Mutating a nanobody against a Thorarchaeota TPP-binding domain

The target is a thiamine pyrophosphate enzyme N-terminal TPP-binding domain-containing protein from a Thorarchaeota archaeon, or possibly one domain of it. Its site is a largely hydrophobic surface formed by helices and nearby loops, with several acidic side chains. The binder is a 118-residue nanobody. Nothing here is assayed: every structure and every effect on binding is a model's prediction.

Target sequence: MNTTKFGVPGSLLKDHIGDADIPCTDEGEAMAMACGAWLAGKEPSVYMQNSGLGNCVDIITSLYKPYKIPLPKLLLSLRRKPEHHRFMGSITVKLLRLLEYPQGKVTIIEEK

Starting nanobody: EVQLQESGGGLVQAGGSLRLSCAASGSLSSIIIAGWYRQAPGKQREVVAVIHIRGFKIYVDSVKGRFTISRDNAKNTVYLQMNSLKPEDTAVYYCNVLIDGEDLLREWGKGTLVTVSS

Folding the sequences together gives this model.
Amino acid sequence: MNTTKFGVPGSLLKDHIGDADIPCTDEGEAMAMACGAWLAGKEPSVYMQNSGLGNCVDIITSLYKPYKIPLPKLLLSLRRKPEHHRFMGSITVKLLRLLEYPQGKVTIIEEK
Amino acid sequence: EVQLQESGGGLVQAGGSLRLSCAASGSLSSIIIAGWYRQAPGKQREVVAVIHIRGFKIYVDSVKGRFTISRDNAKNTVYLQMNSLKPEDTAVYYCNVLIDGEDLLREWGKGTLVTVSS
């Protein structure tokens, strides 16, 4: 029950997460803080819009994967509109698969 | 057996500074990730700052610009420089680390008390 939620402030996801969250400047920082919470024995969660997954590639491939640190639960709002979001929207699930993000740890909320 | 020892706390007036140290015994390997945490009376222990092997330093918003985490792998020591201290920073401060090739430590140290008076 001691989950700590990290995320970018002002996200549409805030309505789904509730009150207990720690805002971060960007999604890479959220992943780094989640690792700190895991180090403390907690089960961290991270929330972001799908475009933020790109800001996490470095920390996932350089910290989590090489040192076998469990990836946090990820609540991801998947956005496909307007047009500048269309491409990332079309590849988000493929990117998660390529990073080998555990499917059981990802919850996707589709945005219209 | 790897043990953590926090030190450097004390009583300080608002606006003052303290430097906390966290020494890890027994290992010559690099620190992969380290964190500083604090627990105020009646509250849960919360993450304050994180540093990892690539040198990225991440802080909770309430301490950004005032606190600096750093490490010295030759001494297996992690530091927290705390400047512009506020009464709200009053807490017991703890550290934890993951050292390359070691299991995650499961027991907290005793911590070091920081009291910031008005």

Numbering is sequential along each chain and follows no antibody scheme. Residues belong to the binder unless identified as the target's. Each trial mutates the reference, the best design so far, and is compared with it.

1. Is binding enhanced by p.Ile33Phe, at a CDR1 residue resting on target Cys35 and Leu39? No, predicted binding is essentially unaltered, and the reference stays. The ring reaches target Trp38, Leu39 and Ile69, but other contacts lapse, including that of Ile53 with target Tyr67. Gains and losses may cancel.

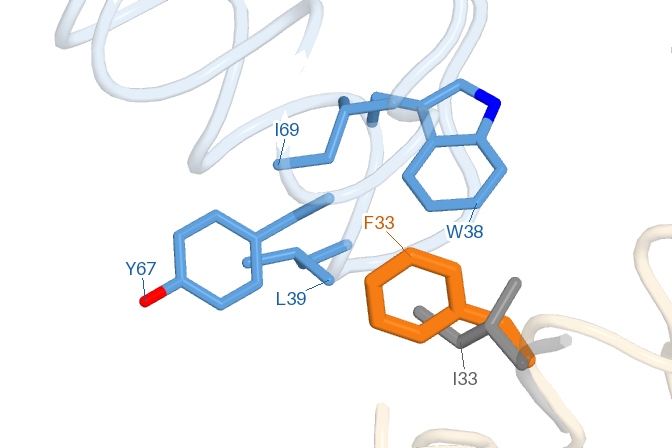
p.Ile33Phe near target Trp38, Leu39 and Ile69, with the old side chain overlaid in gray, the new in orange and the target in blue. Dashes in these pictures mark polar contacts in a single prediction; the description keeps to bonds found in a majority of the models.

2. Phe56 in CDR2 has no stable partner on the target. Does p.Phe56Arg leave the target bound more firmly? Yes, more firmly in the model, and this becomes the reference. Arg56 forms a salt bridge with target Asp26, while Val50 settles against target Met33. A positive charge probably suits this acidic part of the site.

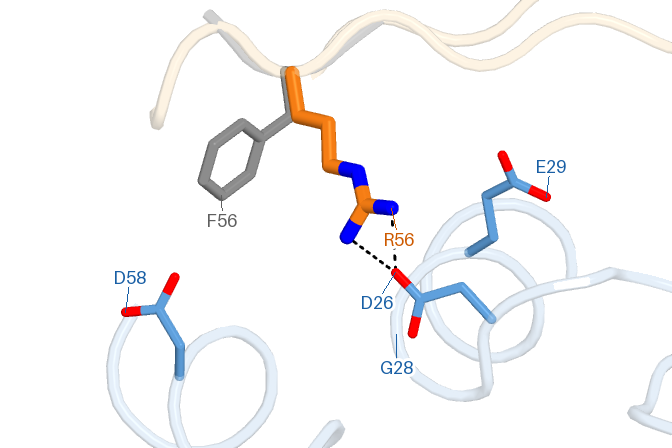
p.Phe56Arg with target Asp26, Glu29 and Asp58.

3. Ile33 contacts target Cys35 and Leu39, its neighbor Ala34 grazes target Leu39, and Leu104 in CDR3 meets target Trp38 and Leu39. Is p.Ile33Leu/p.Ala34Lys/p.Leu104Val a better, worse or equivalent binder? A far worse one by prediction, so it is dropped. No reliable binding pose emerges. Burying a lysine near hydrophobic surface could be costly, but its effect is not isolated.

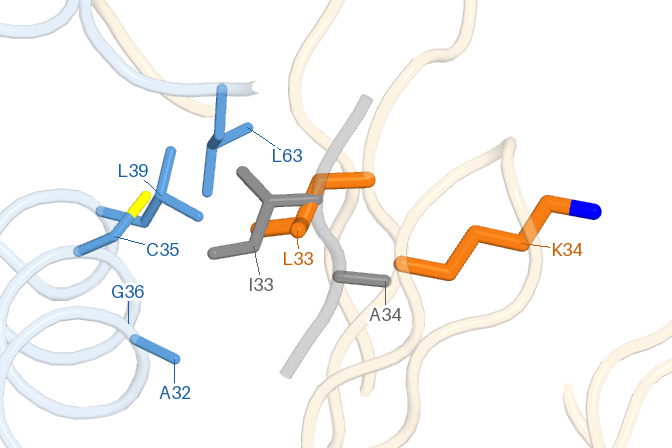
p.Ile33Leu/p.Ala34Lys with target Cys35, Gly36 and Leu39.

4. Tyr59 in CDR2 brushes target Met33, while Asn96 in CDR3 hydrogen-bonds to the backbone of target Leu39 and, like Ile33, leans on that residue. Is binding enhanced by p.Ile33Asn/p.Tyr59Ile/p.Asn96Ile? No, predicted binding is greatly diminished, and the reference stands. The model cannot place this variant with confidence. Losing hydrophobic packing and a hydrogen-bonding side chain together may be responsible.

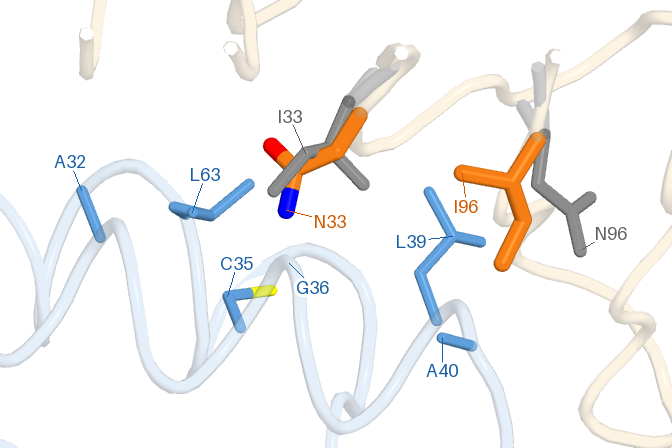
p.Ile33Asn/p.Asn96Ile overlaid on the earlier pose, near target Cys35 and Leu39.

5. Val50 in CDR2 lies against target Met33. Does p.Val50Phe hold the target more firmly than the reference does? No, less firmly as modelled, so valine stays. The ring meets target Ala32, Cys35 and Gly36, while Leu98 loses target Trp38. The extra bulk may shift an already close fit.

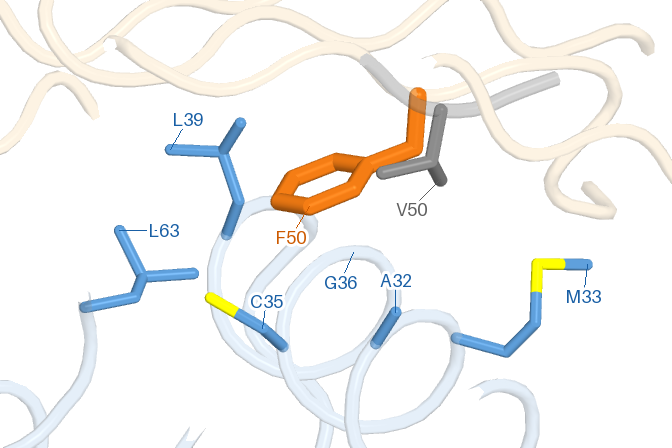
p.Val50Phe with target Ala32, Met33, Cys35 and Gly36.

6. Ile58 in CDR2 touches target Glu29, Ala32 and Met33. Evaluate p.Ile58Ser: better binder, worse binder, or equivalent? A better predicted binder, and the new reference. Serine still touches target Glu29 and Met33, Val47 gains target Gly36, and Val50 gains target Ala32. Arg56 moves its salt bridge from target Asp26 to target Asp58. A smaller side chain plausibly lets this face sit closer.

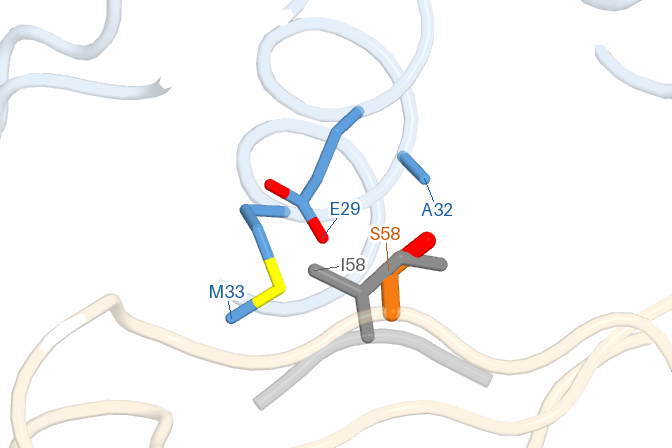
p.Ile58Ser with target Glu29, Ala32 and Met33.

7. Is binding enhanced by p.Asp100Arg, at a CDR3 residue that only skims target Tyr67? No, computed binding is diminished, and aspartate stays. Arg100 gains a hydrogen bond to that tyrosine, so the contacts do not explain the loss.

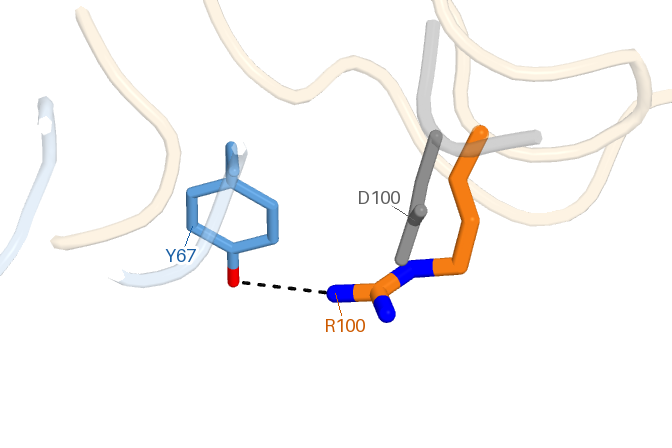
p.Asp100Arg with target Tyr67.

8. Ile33 now rests only on target Cys35. In this setting, does p.Ile33Phe leave the target bound more firmly? No, about as firmly by prediction, so the reference holds. The ring covers target Cys35, Gly36, Leu39 and Leu63, and Arg56 regains target Asp26. However, Val47 loses target Gly36 and Leu98 loses target Trp38, perhaps offsetting those gains.

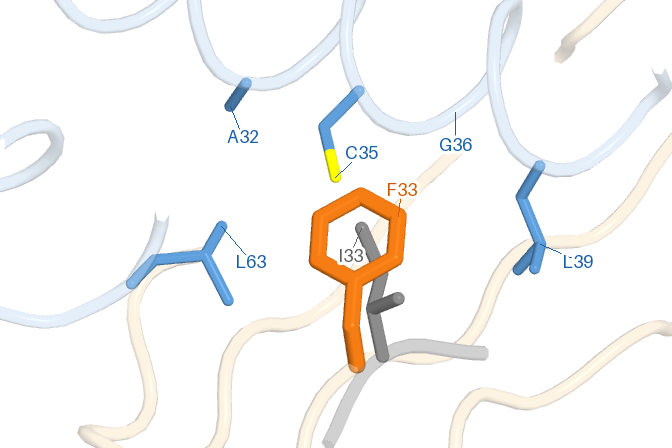
p.Ile33Phe with target Cys35, Gly36, Leu39 and Leu63.

9. Lys57 in CDR2 makes no lasting contact with the target. Is p.Lys57Arg better, worse or equivalent? Equivalent in the model, and it is not kept. Arginine finds no partner either, which probably explains why this conservative exchange matters so little.

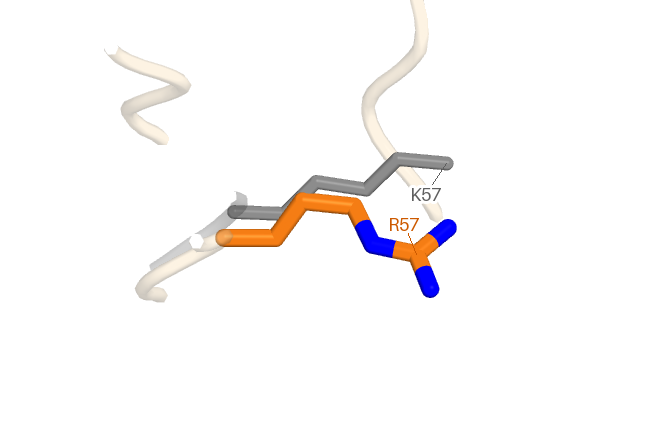
p.Lys57Arg, with no target residue near enough to draw.

10. Ile32 in CDR1 meets target Tyr67, His52 in CDR2 meets target Leu63, and Ser58 meets target Glu29 and Met33. Is binding enhanced by p.Ile32Phe/p.His52Asn/p.Ser58Asp? No, expected binding is sharply diminished, and all three are discarded. The pose becomes uncertain. The new aspartate could repel target Glu29, although either other mutation may contribute.

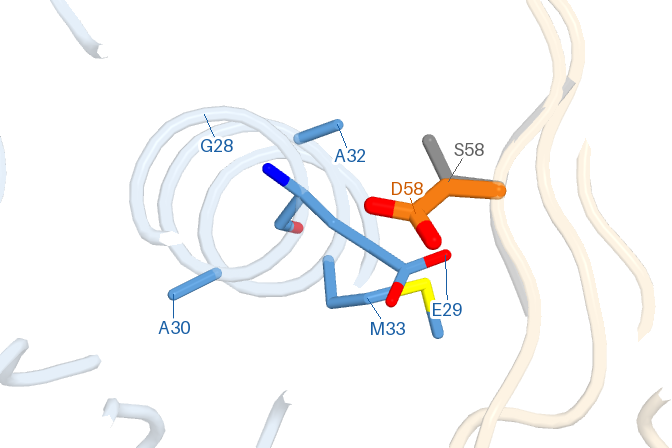
p.Ser58Asp overlaid on the earlier pose, near target Glu29 and Met33.

11. Does p.His52Thr, replacing the ring that rests on target Leu63, leave the target bound more firmly? No, just about as firmly as modelled, and the reference is unchanged. Threonine keeps that contact, suggesting that the ring is dispensable. Arg56 trades its salt bridge with target Asp58 for packing against target Gly28.

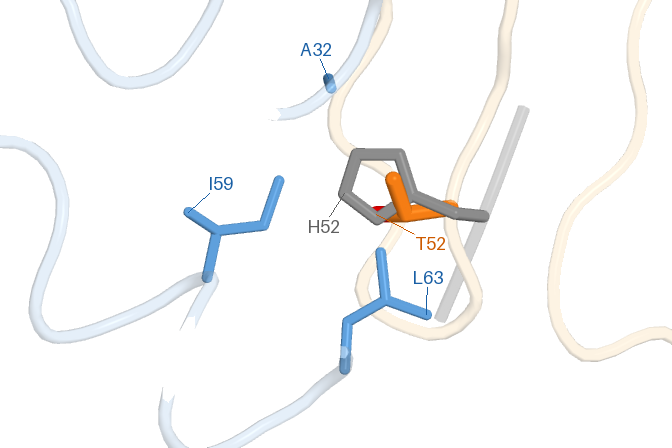
p.His52Thr with target Ala32, Ile59 and Leu63.

12. Ile32 touches target Tyr67, Val50 touches target Ala32, and Arg56 pairs with target Asp58. Evaluate p.Ile32Trp/p.Val50Met/p.Arg56His: better binder, worse binder, or equivalent? A much worse predicted binder, which is set aside. The model finds no convincing complex. Two larger side chains may crowd the interface, and a mostly neutral histidine is unlikely to sustain the salt bridge.

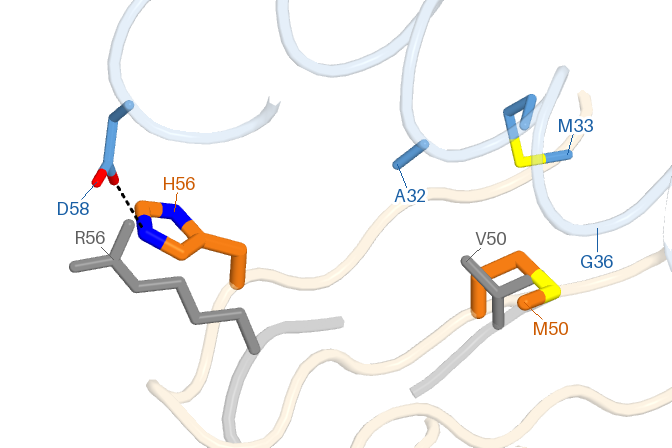
p.Val50Met/p.Arg56His with target Ala32, Met33 and Asp58.

13. Ile33 rests on target Cys35, His52 rests on target Leu63, and Asp100 grazes target Tyr67. Is binding enhanced by p.Ile33Phe/p.His52Thr/p.Asp100Tyr? Yes, predicted binding is enhanced, and all three enter the reference. Phe33 spans target Cys35, Gly36, Leu39 and Leu63, Thr52 makes only glancing contacts, and Tyr100 lies against target Tyr67. Arg56 returns to target Asp26. The first two mutations are each neutral alone, so the gain may come from the new aromatic contact or from the combination.

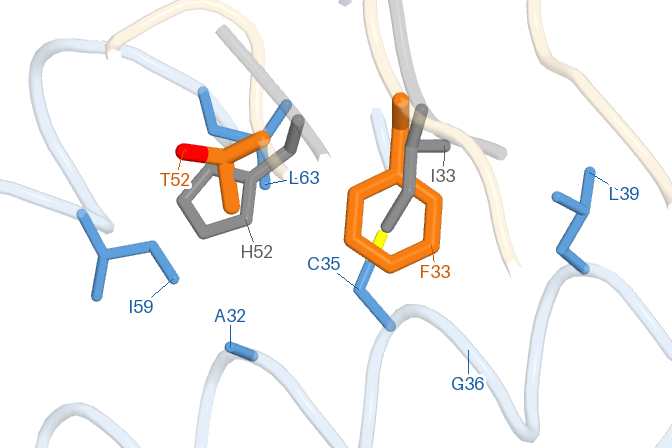
p.Ile33Phe/p.His52Thr with target Cys35, Leu39, Ile59 and Leu63.

14. Ser58 sits against target Glu29 and Met33. Does p.Ser58Ala hold the target more firmly? No, about as firmly by computation, so serine stays. Alanine keeps both contacts, suggesting that small size matters more here than the hydroxyl.

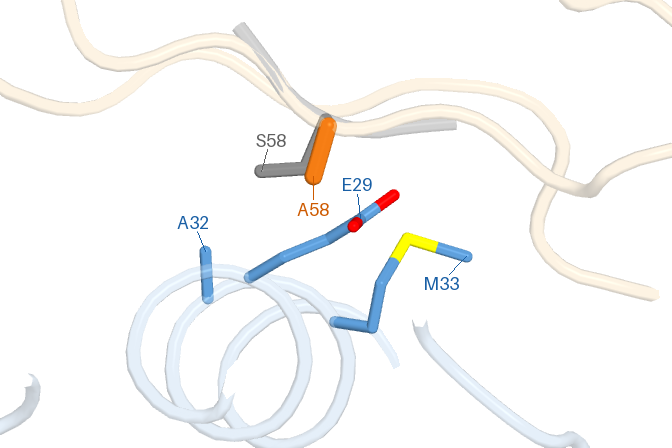
p.Ser58Ala with target Glu29, Ala32 and Met33.

15. Tyr100 leans on target Tyr67. Is p.Tyr100Phe a better, worse or equivalent binder? Equivalent by prediction, and tyrosine is retained. Phenylalanine packs against the same partner, so the ring appears sufficient for this contact.

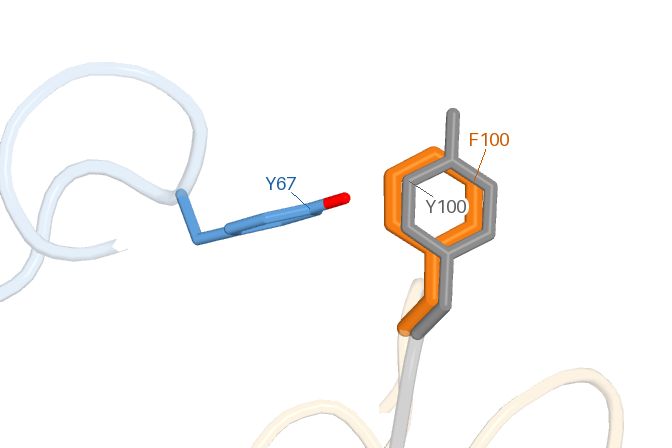
p.Tyr100Phe with target Tyr67.

16. In CDR2, Thr52 brushes target Ala32, Ile59 and Leu63, Ile53 meets target Tyr67, and Ser58 meets target Glu29 and Met33. Is binding enhanced by p.Thr52Leu/p.Ile53Leu/p.Ser58Met? No, modelled binding is greatly diminished, and the reference stays. Leu52 contacts target Ile59 and Met58 contacts target Glu29 and Ala32, but Leu53 scarcely reaches target Tyr67. Arg54 loses both its salt bridge with target Asp58 and its packing against target Ser62. Added bulk may push the loop out of place.

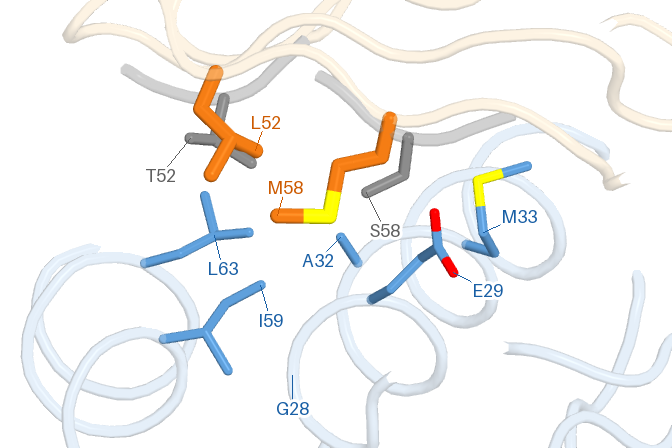
p.Thr52Leu/p.Ser58Met with target Glu29, Ala32, Ile59 and Leu63.

17. Phe33 covers target Cys35, Gly36, Leu39 and Leu63, Val50 touches target Ala32 and Met33, and Val97 in CDR3 skims target Leu39. Does p.Phe33Arg/p.Val50Phe/p.Val97Met leave the target bound more firmly? No, far less firmly by prediction, and it is dropped. No dependable pose results. A charge on the hydrophobic patch may compound the cost that Phe50 shows alone.

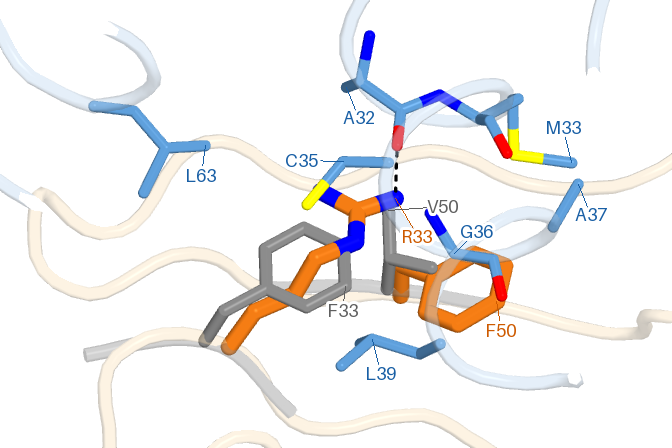
p.Phe33Arg/p.Val50Phe with target Met33, Cys35, Leu39 and Leu63.

The best design is that of trial 13, carrying p.Ile33Phe/p.His52Thr/p.Phe56Arg/p.Ile58Ser/p.Asp100Tyr. It is predicted to bind far better than the starting nanobody, and its interface is modelled with confidence.

Final nanobody: EVQLQESGGGLVQAGGSLRLSCAASGSLSSIIFAGWYRQAPGKQREVVAVITIRGRKSYVDSVKGRFTISRDNAKNTVYLQMNSLKPEDTAVYYCNVLIYGEDLLREWGKGTLVTVSS

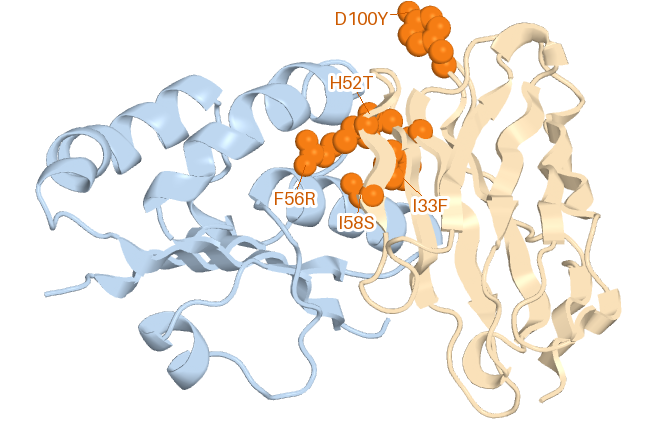
The final complex, with the target pale blue, the binder pale orange and the mutated side chains as orange spheres.

The predictions favor hydrophobic cover for the target's helices and positive charges facing its acids. Arg54, Arg56 and Lys64 pair with target Asp58, Asp26 and Glu29 respectively. Ile32 and Ile53 meet target Tyr67, while Asn96, Leu98 and Leu104 meet target Leu39, Ile69 and Trp38. Framework residues Tyr37, Arg45, Val47 and Trp108 also carry the interface, though no trial varies them.

The clearest modelled gains come from arginine at binder position 56 and a small residue at 58, where serine and alanine serve equally. Phe33, Thr52 and an aromatic ring at 100 are favored as a set. The predictions argue against phenylalanine at 50 and arginine at 100. Less certainly, because these appear only in combinations, they also suggest avoiding polar or charged residues at 33 and 34, leucine at 52, and an acidic or long side chain at 58.